# Tuning a minibinder against a 4'-phosphopantetheinyl transferase

The surface this binder covers is built mostly from β-strands, where leucine, isoleucine and valine side chains lie among charged residues and neighbouring loops. It belongs to a 4'-phosphopantetheinyl transferase family protein from Actinomyces, and the sequence may represent one domain. The 85-residue minibinder meets it with a helix, a loop and strands of its own.

Target sequence: MSALGIDAEPDRALSADVARALVMPADRLPDDAHALVALLCAKEAAAKAFVSMGAPTRDFRLSTVRFFDKDGFMVLGRDGHPAMNGKWRRSDGLVLAVVAVTCCDRPRF

Starting binder: MSFEELIEVTAVVEIGPDDSPEDIAERTAENIKRQLDNELADLSEEYAEKLLNAVVRPLSVRRRTYVGEDGRRYARTTVRLLVEN

In silico complex, binder last:
Amino acid sequence: MSALGIDAEPDRALSADVARALVMPADRLPDDAHALVALLCAKEAAAKAFVSMGAPTRDFRLSTVRFFDKDGFMVLGRDGHPAMNGKWRRSDGLVLAVVAVTCCDRPRF
Amino acid sequence: MSFEELIEVTAVVEIGPDDSPEDIAERTAENIKRQLDNELADLSEEYAEKLLNAVVRPLSVRRRTYVGEDGRRYARTTVRLLVEN
Repeated sequence: MSALGIDAEPDRALSADVARALVMPADRLPDDAHALVALLCAKEAAAKAFVSMGAPTRDFRLSTVRFFDKDGFMVLGRDGHPAMNGKWRRSDGLVLAVVAVTCCDRPRF
Repeated sequence: MSFEELIEVTAVVEIGPDDSPEDIAERTAENIKRQLDNELADLSEEYAEKLLNAVVRPLSVRRRTYVGEDGRRYARTTVRLLVEN
């Protein structure tokens, strides 16, 4: 079981169609020229954390992610999925996002 | 008790004559992703409860290109993460 998730993506533009499928109404993008790659990376990292914790696979694009500060984001909790805190970085052609489960003093078993 | 773990991984990808920068970035990202997944899985297995509410910070991404002793071009990318609670 893993409480962490990570993703790395090449730092390049997403197509308009992919971008529209990725962004959910309550998402808050970072103030960055490559915000959509950051969003993709954050949602992928969150999906990996959910899978590692044994959560049922769901369309990770439906997760709500809210970026804040220069390098932080939160993945909002949903029915059956805990909230997660994340950090991200864009440098040298690569975008990284990592998440860890926030909170919780409720063990799975 | 506090928890702090530094994770460092390095990907080396050959730059072929027909490779675009995007091709290299994609191979690099995939290599880095795989290594980090393995590192975090190992860390989570060993320290699972201590990682709840952990903060993970990407400390650096450093990329350099060079010509190896074999005369071929390479991109070396090093990623450092800090996991702390």

All structures and binding effects here are computed, and none is measured. Each variant is made from the running best and compared with it.

## 1. Val61Ile

Q: Is the Val61Ile variant expected to keep, gain or lose binding to the target?

A: It is likely to gain binding. On the binder's second strand, Val61 rests against target Ser91, Leu94 and Leu96. Isoleucine trades Leu96 for target Arg89 and adds a backbone hydrogen bond to Ser91, while binder Pro58 picks up Leu96. A slightly longer side chain that keeps the strand-friendly β-branch seems to seat the strand better. Ile61 is carried forward.

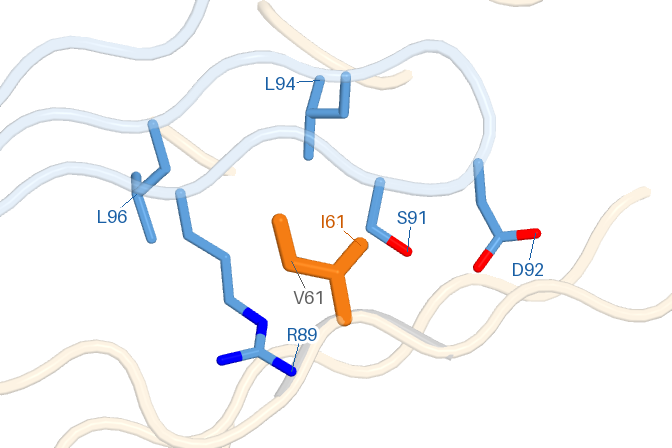
Val61Ile near target Arg89, Ser91, Leu94 and Leu96, with the old side chain gray, the new one orange and target residues blue. These views use one predicted model apiece and draw its polar contacts as dashes; some don't hold up in repeat predictions, and the text doesn't count them.

## 2. Arg62Gln

Q: Is the Arg62Gln variant predicted to be a stronger binder than the running best?

A: No, it is predicted to be weaker. Either side chain at this second-strand position only grazes target Asp92, so local contacts do not explain the result. Elsewhere, binder Glu22 regains contact with target Arg12, but binder Lys33 and Asn53 lose hydrogen bonds to the backbone of target Ala8 and Val101, and binder Pro58 leaves target Trp88. The cost may be indirect.

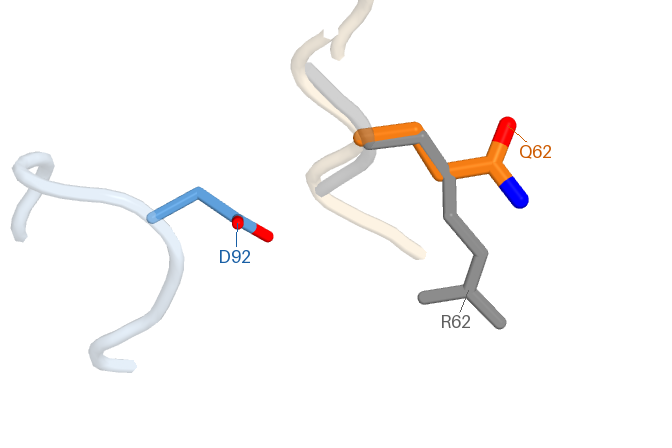
Arg62Gln beside target Asp92.

## 3. Ile61Tyr

Q: How would you describe the impact of Ile61Tyr on binding?

A: Strongly negative, the prediction suggests. Ile61 fits against target Arg89, Ser91 and Leu94, whereas the tyrosine variant cannot be placed reliably on the target, leaving no new contacts to read. A site that accepts valine and prefers isoleucine may lack room for an aromatic ring.

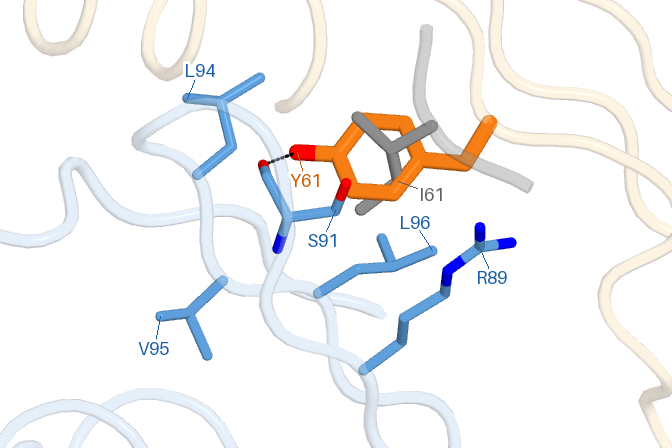
Ile61Tyr with target Arg89, Ser91, Leu94, Val95 and Leu96.

## 4. Leu36Arg

Q: What is the verdict on Leu36Arg: tighter, looser or the same binding?

A: Much looser, as modelled. Leu36, on the binder's helix, lies against target Ile6. Arginine keeps that contact, hydrogen-bonds to the Ile6 backbone and forms a salt bridge with target Asp7. Meanwhile, binder Lys33 loses its own bridge to Asp7 and its hold on target Ala8. The new polar contacts probably cannot repay that disruption and the cost of putting a charge on a hydrophobic patch.

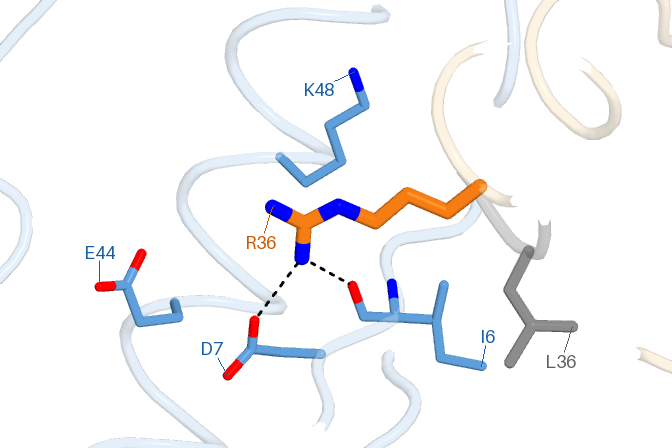
Leu36Arg near target Ile6, Asp7, Glu44 and Lys48, with the old binder laid onto the new pose.

## 5. Lys33Glu

Q: So if I introduce Lys33Glu, does binding go down?

A: No, predicted binding goes up. From the binder's helix, Lys33 forms salt bridges with target Asp7 and Glu9. Glutamate pairs instead with target Lys48, taking over from binder Asp37, and keeps a hydrogen bond to the backbone of target Ala8. Binder Leu36 also reaches target Leu96, and binder Arg63 gains a backbone hydrogen bond to target Asp92. Together these gains apparently outweigh the like charge of nearby Asp7. Glu33 joins the running best.

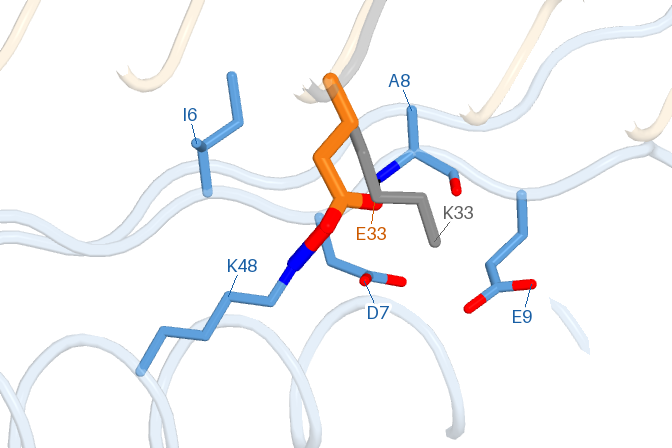
Lys33Glu among target Asp7, Ala8, Glu9 and Lys48.

## 6. Glu22Tyr

Q: What happens to binding of the target when the binder carries Glu22Tyr?

A: Binding is expected to deteriorate. Glu22, early in the binder's helix, leans on target Arg12. Tyrosine touches both Arg12 and target Pro10, but the salt bridge from binder Glu26 to Arg12 disappears. That ion pair may be worth more than the added packing.

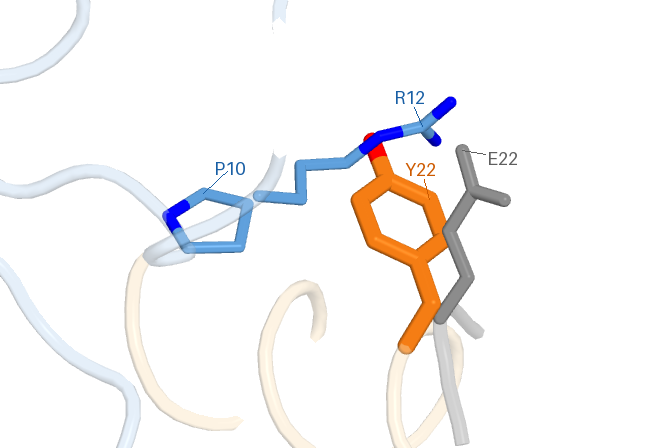
Glu22Tyr beside target Pro10 and Arg12.

## 7. Val55Thr and Pro58Leu

Q: Would you expect a variant with Val55Thr and Pro58Leu to keep, gain or lose binding?

A: It is predicted to lose binding. Both replacements sit on the second strand. Val55 contacts target Lys87, while the more polar threonine finds no lasting partner. Leu58 keeps proline's contacts with target Lys87, Trp88, Arg89 and Leu96, adding target Val98 and a backbone hydrogen bond to Arg89. Further along, binder Arg63 loses its bond to target Asp92. Neither replacement can be blamed alone.

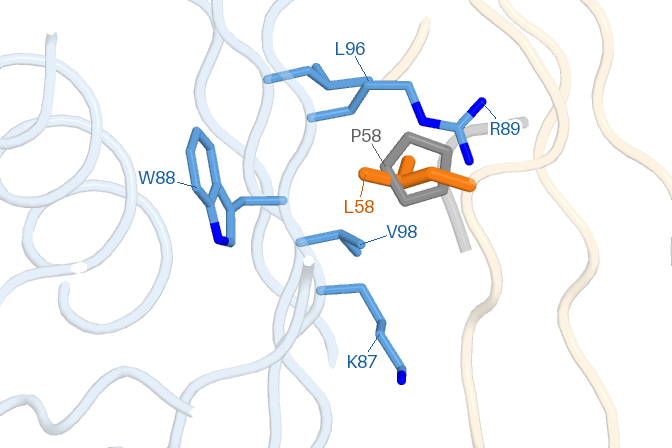
Pro58Leu against target Lys87, Trp88, Arg89, Leu96 and Val98.

## 8. Glu46Lys

Q: Is the Glu46Lys variant expected to bind more strongly than the running best?

A: No, it is computed to be about equivalent. Neither residue at this helix position steadily touches the target, which probably explains why reversing the charge is tolerated. Binder Leu52 and Pro58 gain contact with target Val101 and Val98, respectively, without evident benefit. Glu46 stays.

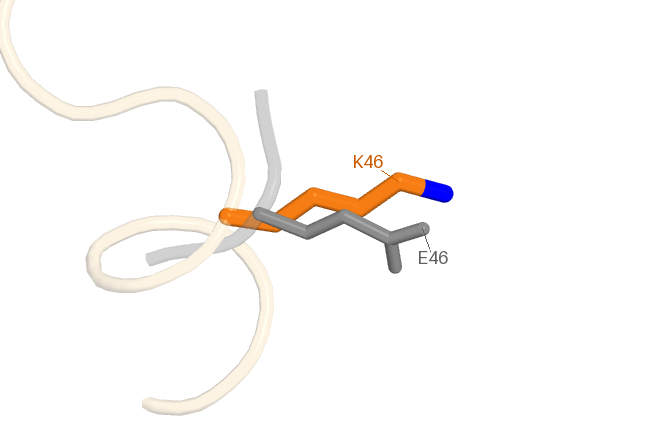
Glu46Lys, with no target residue close enough to draw.

## 9. Leu59Ala

Q: How would you describe the impact of Leu59Ala on binding?

A: Negligible, by prediction. This second-strand residue hydrogen-bonds to target Arg89 through the backbone, and alanine does the same, so the side chain seems to matter little. The running best is unchanged.

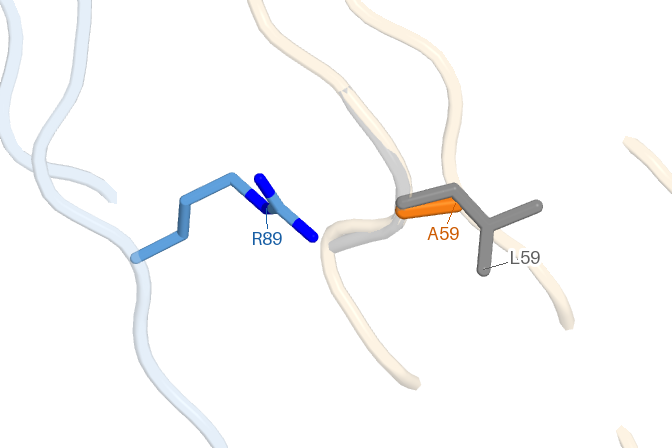
Leu59Ala beside target Arg89.

## 10. Ser44Gly

Q: Your verdict on Ser44Gly: tighter, looser or the same?

A: About the same, as computed. Ser44, late in the binder's helix, only brushes target Leu4, and glycine makes no steady contact. There appears to be little to lose, and Ser44 remains.

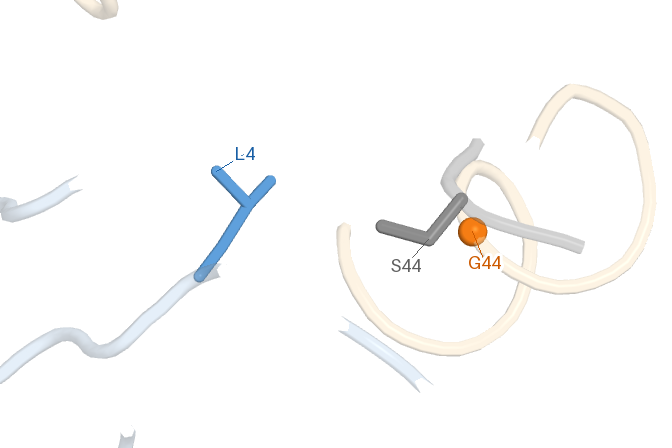
Ser44Gly near target Leu4.

## 11. Glu22Asn

Q: If I introduce Glu22Asn, does binding go down?

A: No, it is predicted to hold steady. Asparagine lies against target Arg12 as glutamate does, and adds a hydrogen bond to it. Unlike tyrosine, it spares the salt bridge from binder Glu26, which may be why it is tolerated. It is not carried forward.

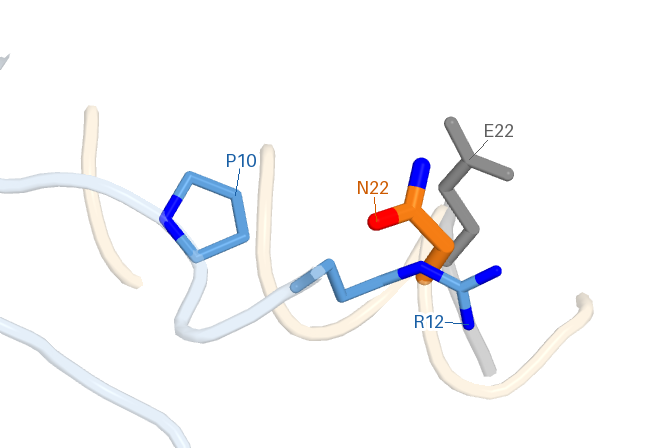
Glu22Asn beside target Pro10 and Arg12.

## 12. Val55Tyr

Q: What happens to binding when the binder carries Val55Tyr?

A: Modelled binding deteriorates. Valine's packing against target Lys87 gives way to glancing contact with target Asn85 and Arg108. Binder Asp37 regains its bridge to target Lys48, and binder Arg57 no longer sits by the like charge of Lys87, yet these changes do not compensate. As in the Thr55 variant, losing valine's fit on Lys87 is a plausible cost.

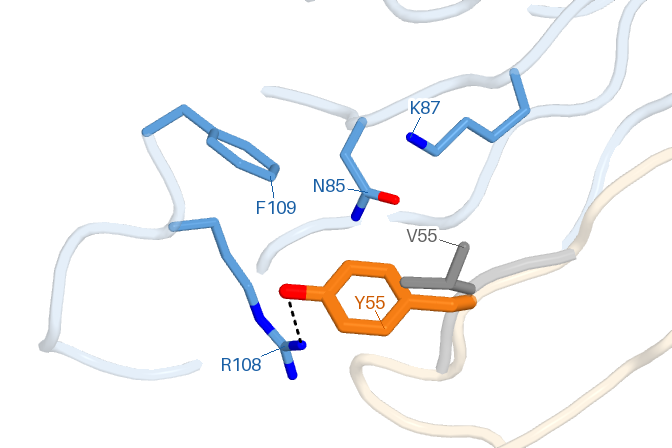
Val55Tyr with target Asn85, Lys87, Arg108 and Phe109.

## 13. Arg72Lys

Q: Is the Arg72Lys variant expected to keep, gain or lose binding?

A: It is expected to keep it. This third-strand position has no persistent target contact with either side chain, and the positive charge is conserved. The running best retains Arg72.

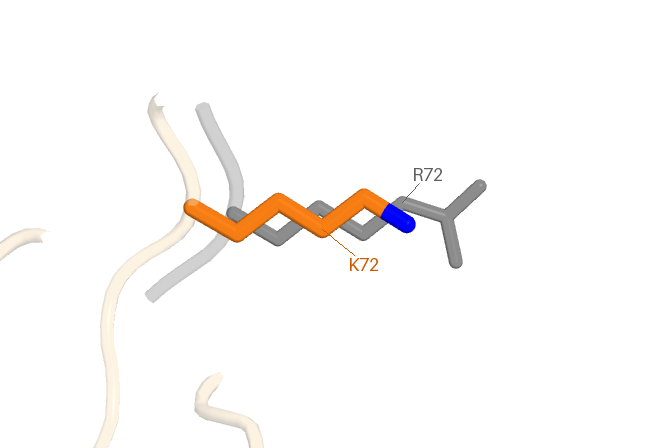
Arg72Lys, with no target residue near enough to show.

## 14. Lys50Glu and Val56Ala

Q: Is the variant with Lys50Glu and Val56Ala predicted to be stronger than the running best?

A: Yes, stronger in the prediction. Position 50, in the binder's loop, has no steady target contact before or after. On the second strand, Ala56 touches target Val98 just as valine does. The contacts do not explain the gain. A smaller side chain might let the strand settle, or the altered charge might help at a distance, but neither is tested alone. Both replacements are carried forward.

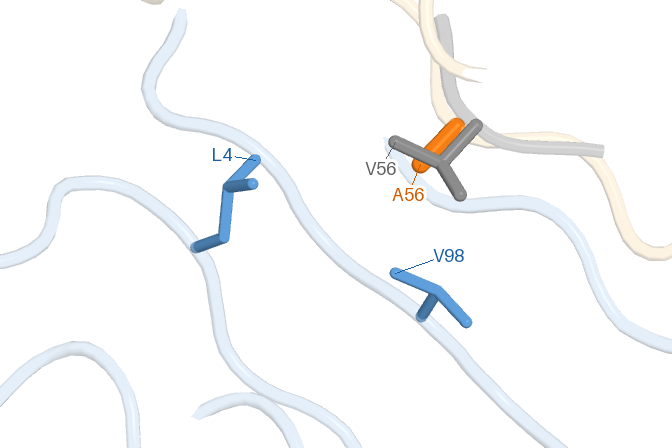
Val56Ala near target Leu4 and Val98.

## 15. Leu40Ala and Ser44Gly

Q: What is the verdict on Leu40Ala with Ser44Gly: tighter, looser or the same?

A: About the same, as modelled. On the helix, Leu40 covers target Leu4 and Ile6, while alanine reaches only Leu4. Ser44 hydrogen-bonds to target Ser2 in the current running best, whereas glycine merely skims target Met1 and Ser2. Binder Asn53 also loses packing against target Cys103. This end of the helix seems forgiving, though neither replacement is kept.

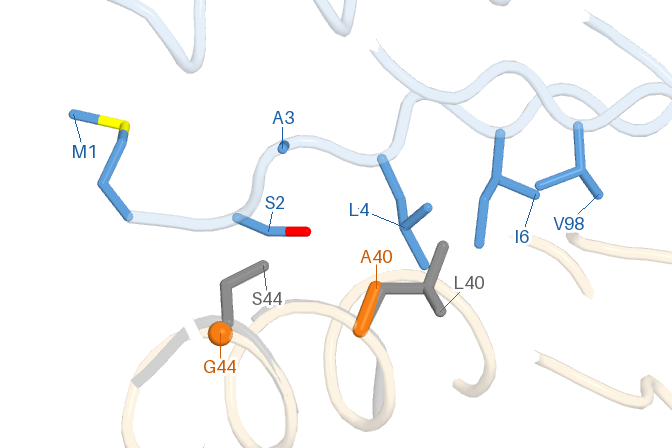
Leu40Ala and Ser44Gly near target Met1, Ser2, Leu4 and Ile6.

## 16. Ala25Tyr

Q: How would you describe the impact of Ala25Tyr on binding?

A: The expected impact is negligible. Ala25, on the helix, sits against target Pro10. Tyrosine preserves that contact and extends to target Gly93, while binder Arg63 loses its backbone bond to target Asp92. There seems to be room for a ring but no net reward, so Ala25 stays.

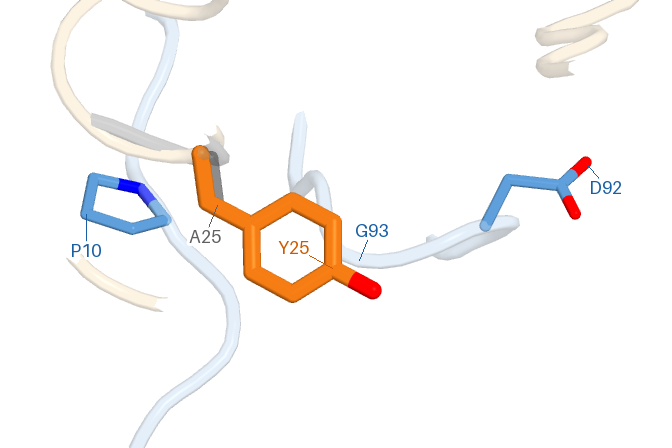
Ala25Tyr with target Pro10, Asp92 and Gly93.

## 17. Ala25Glu and Leu52Ala

Q: So if I introduce Ala25Glu and Leu52Ala, does binding go down?

A: Yes, predicted binding drops. Glu25 exchanges packing on target Pro10 for faint contact with it and with target Asp11 and Gly93. In the binder's loop, Ala52 gives up leucine's contact with target Val101 and scarcely reaches target Ser2, and neighbouring Asn53 loses its backbone pairing with Val101. Either the charge beside Pro10 or the loosened loop could be responsible.

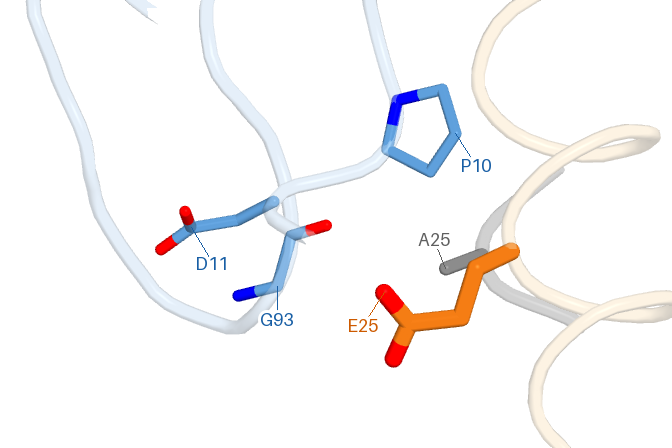
Ala25Glu near target Pro10, Asp11 and Gly93.

## 18. Ala54Leu

Q: What happens to binding when the binder carries Ala54Leu?

A: Binding is predicted to deteriorate. Ala54, in the same loop, makes a backbone hydrogen bond to target Asn85. Leucine loses it and only grazes target Leu4 and Ala100, while binder Asn53 loses its hydrogen bonds to target Val101 and Cys103. The extra bulk probably pushes the loop out of position.

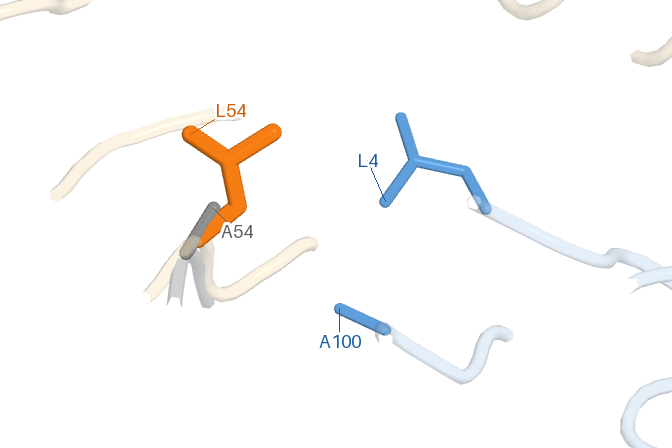
Ala54Leu near target Leu4 and Ala100.

## What the target wants from a binder

The best design overall is variant 14, which carries Lys33Glu, Lys50Glu, Val56Ala and Val61Ile. It is predicted to bind far better than the starting design, and its interface is modelled with confidence.

Final binder: MSFEELIEVTAVVEIGPDDSPEDIAERTAENIERQLDNELADLSEEYAEELLNAVARPLSIRRRTYVGEDGRRYARTTVRLLVEN

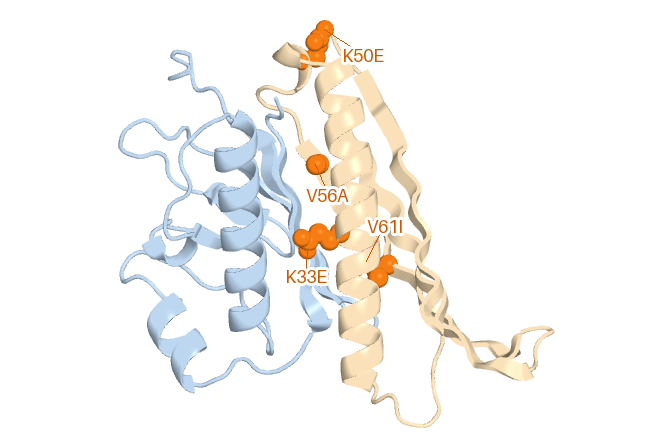
The final complex, with the target pale blue, the binder pale orange and side chains that differ from the start as orange spheres.

Along the binder's second strand, the predictions favor compact nonpolar side chains: Val55 on target Lys87, Ala56 on target Val98, Pro58 across target Lys87 to Arg89, and Ile61 by target Ser91 and Leu94. Ala56 is supported only in company with Glu50. Binder positions 59, 61 and 63 supply backbone hydrogen bonds. In the preceding loop, a small residue at 54 and perhaps leucine at 52 appear to keep Asn53 paired with the backbone of target Val101.

On the helix, they favor hydrophobic Leu36 against target Ile6, Glu33 paired with target Lys48, and an undisturbed salt bridge from Glu26 to target Arg12. Binder positions 40, 44, 46, 59 and 72 tolerate the replacements tried.

The predictions argue most strongly against tyrosine at binder position 61 and arginine at 36. They also disfavor tyrosine at 22 or 55, leucine at 54 and, for less clear reasons, glutamine at 62. A replacement that adds contacts of its own can still lower predicted binding when its neighbours lose theirs.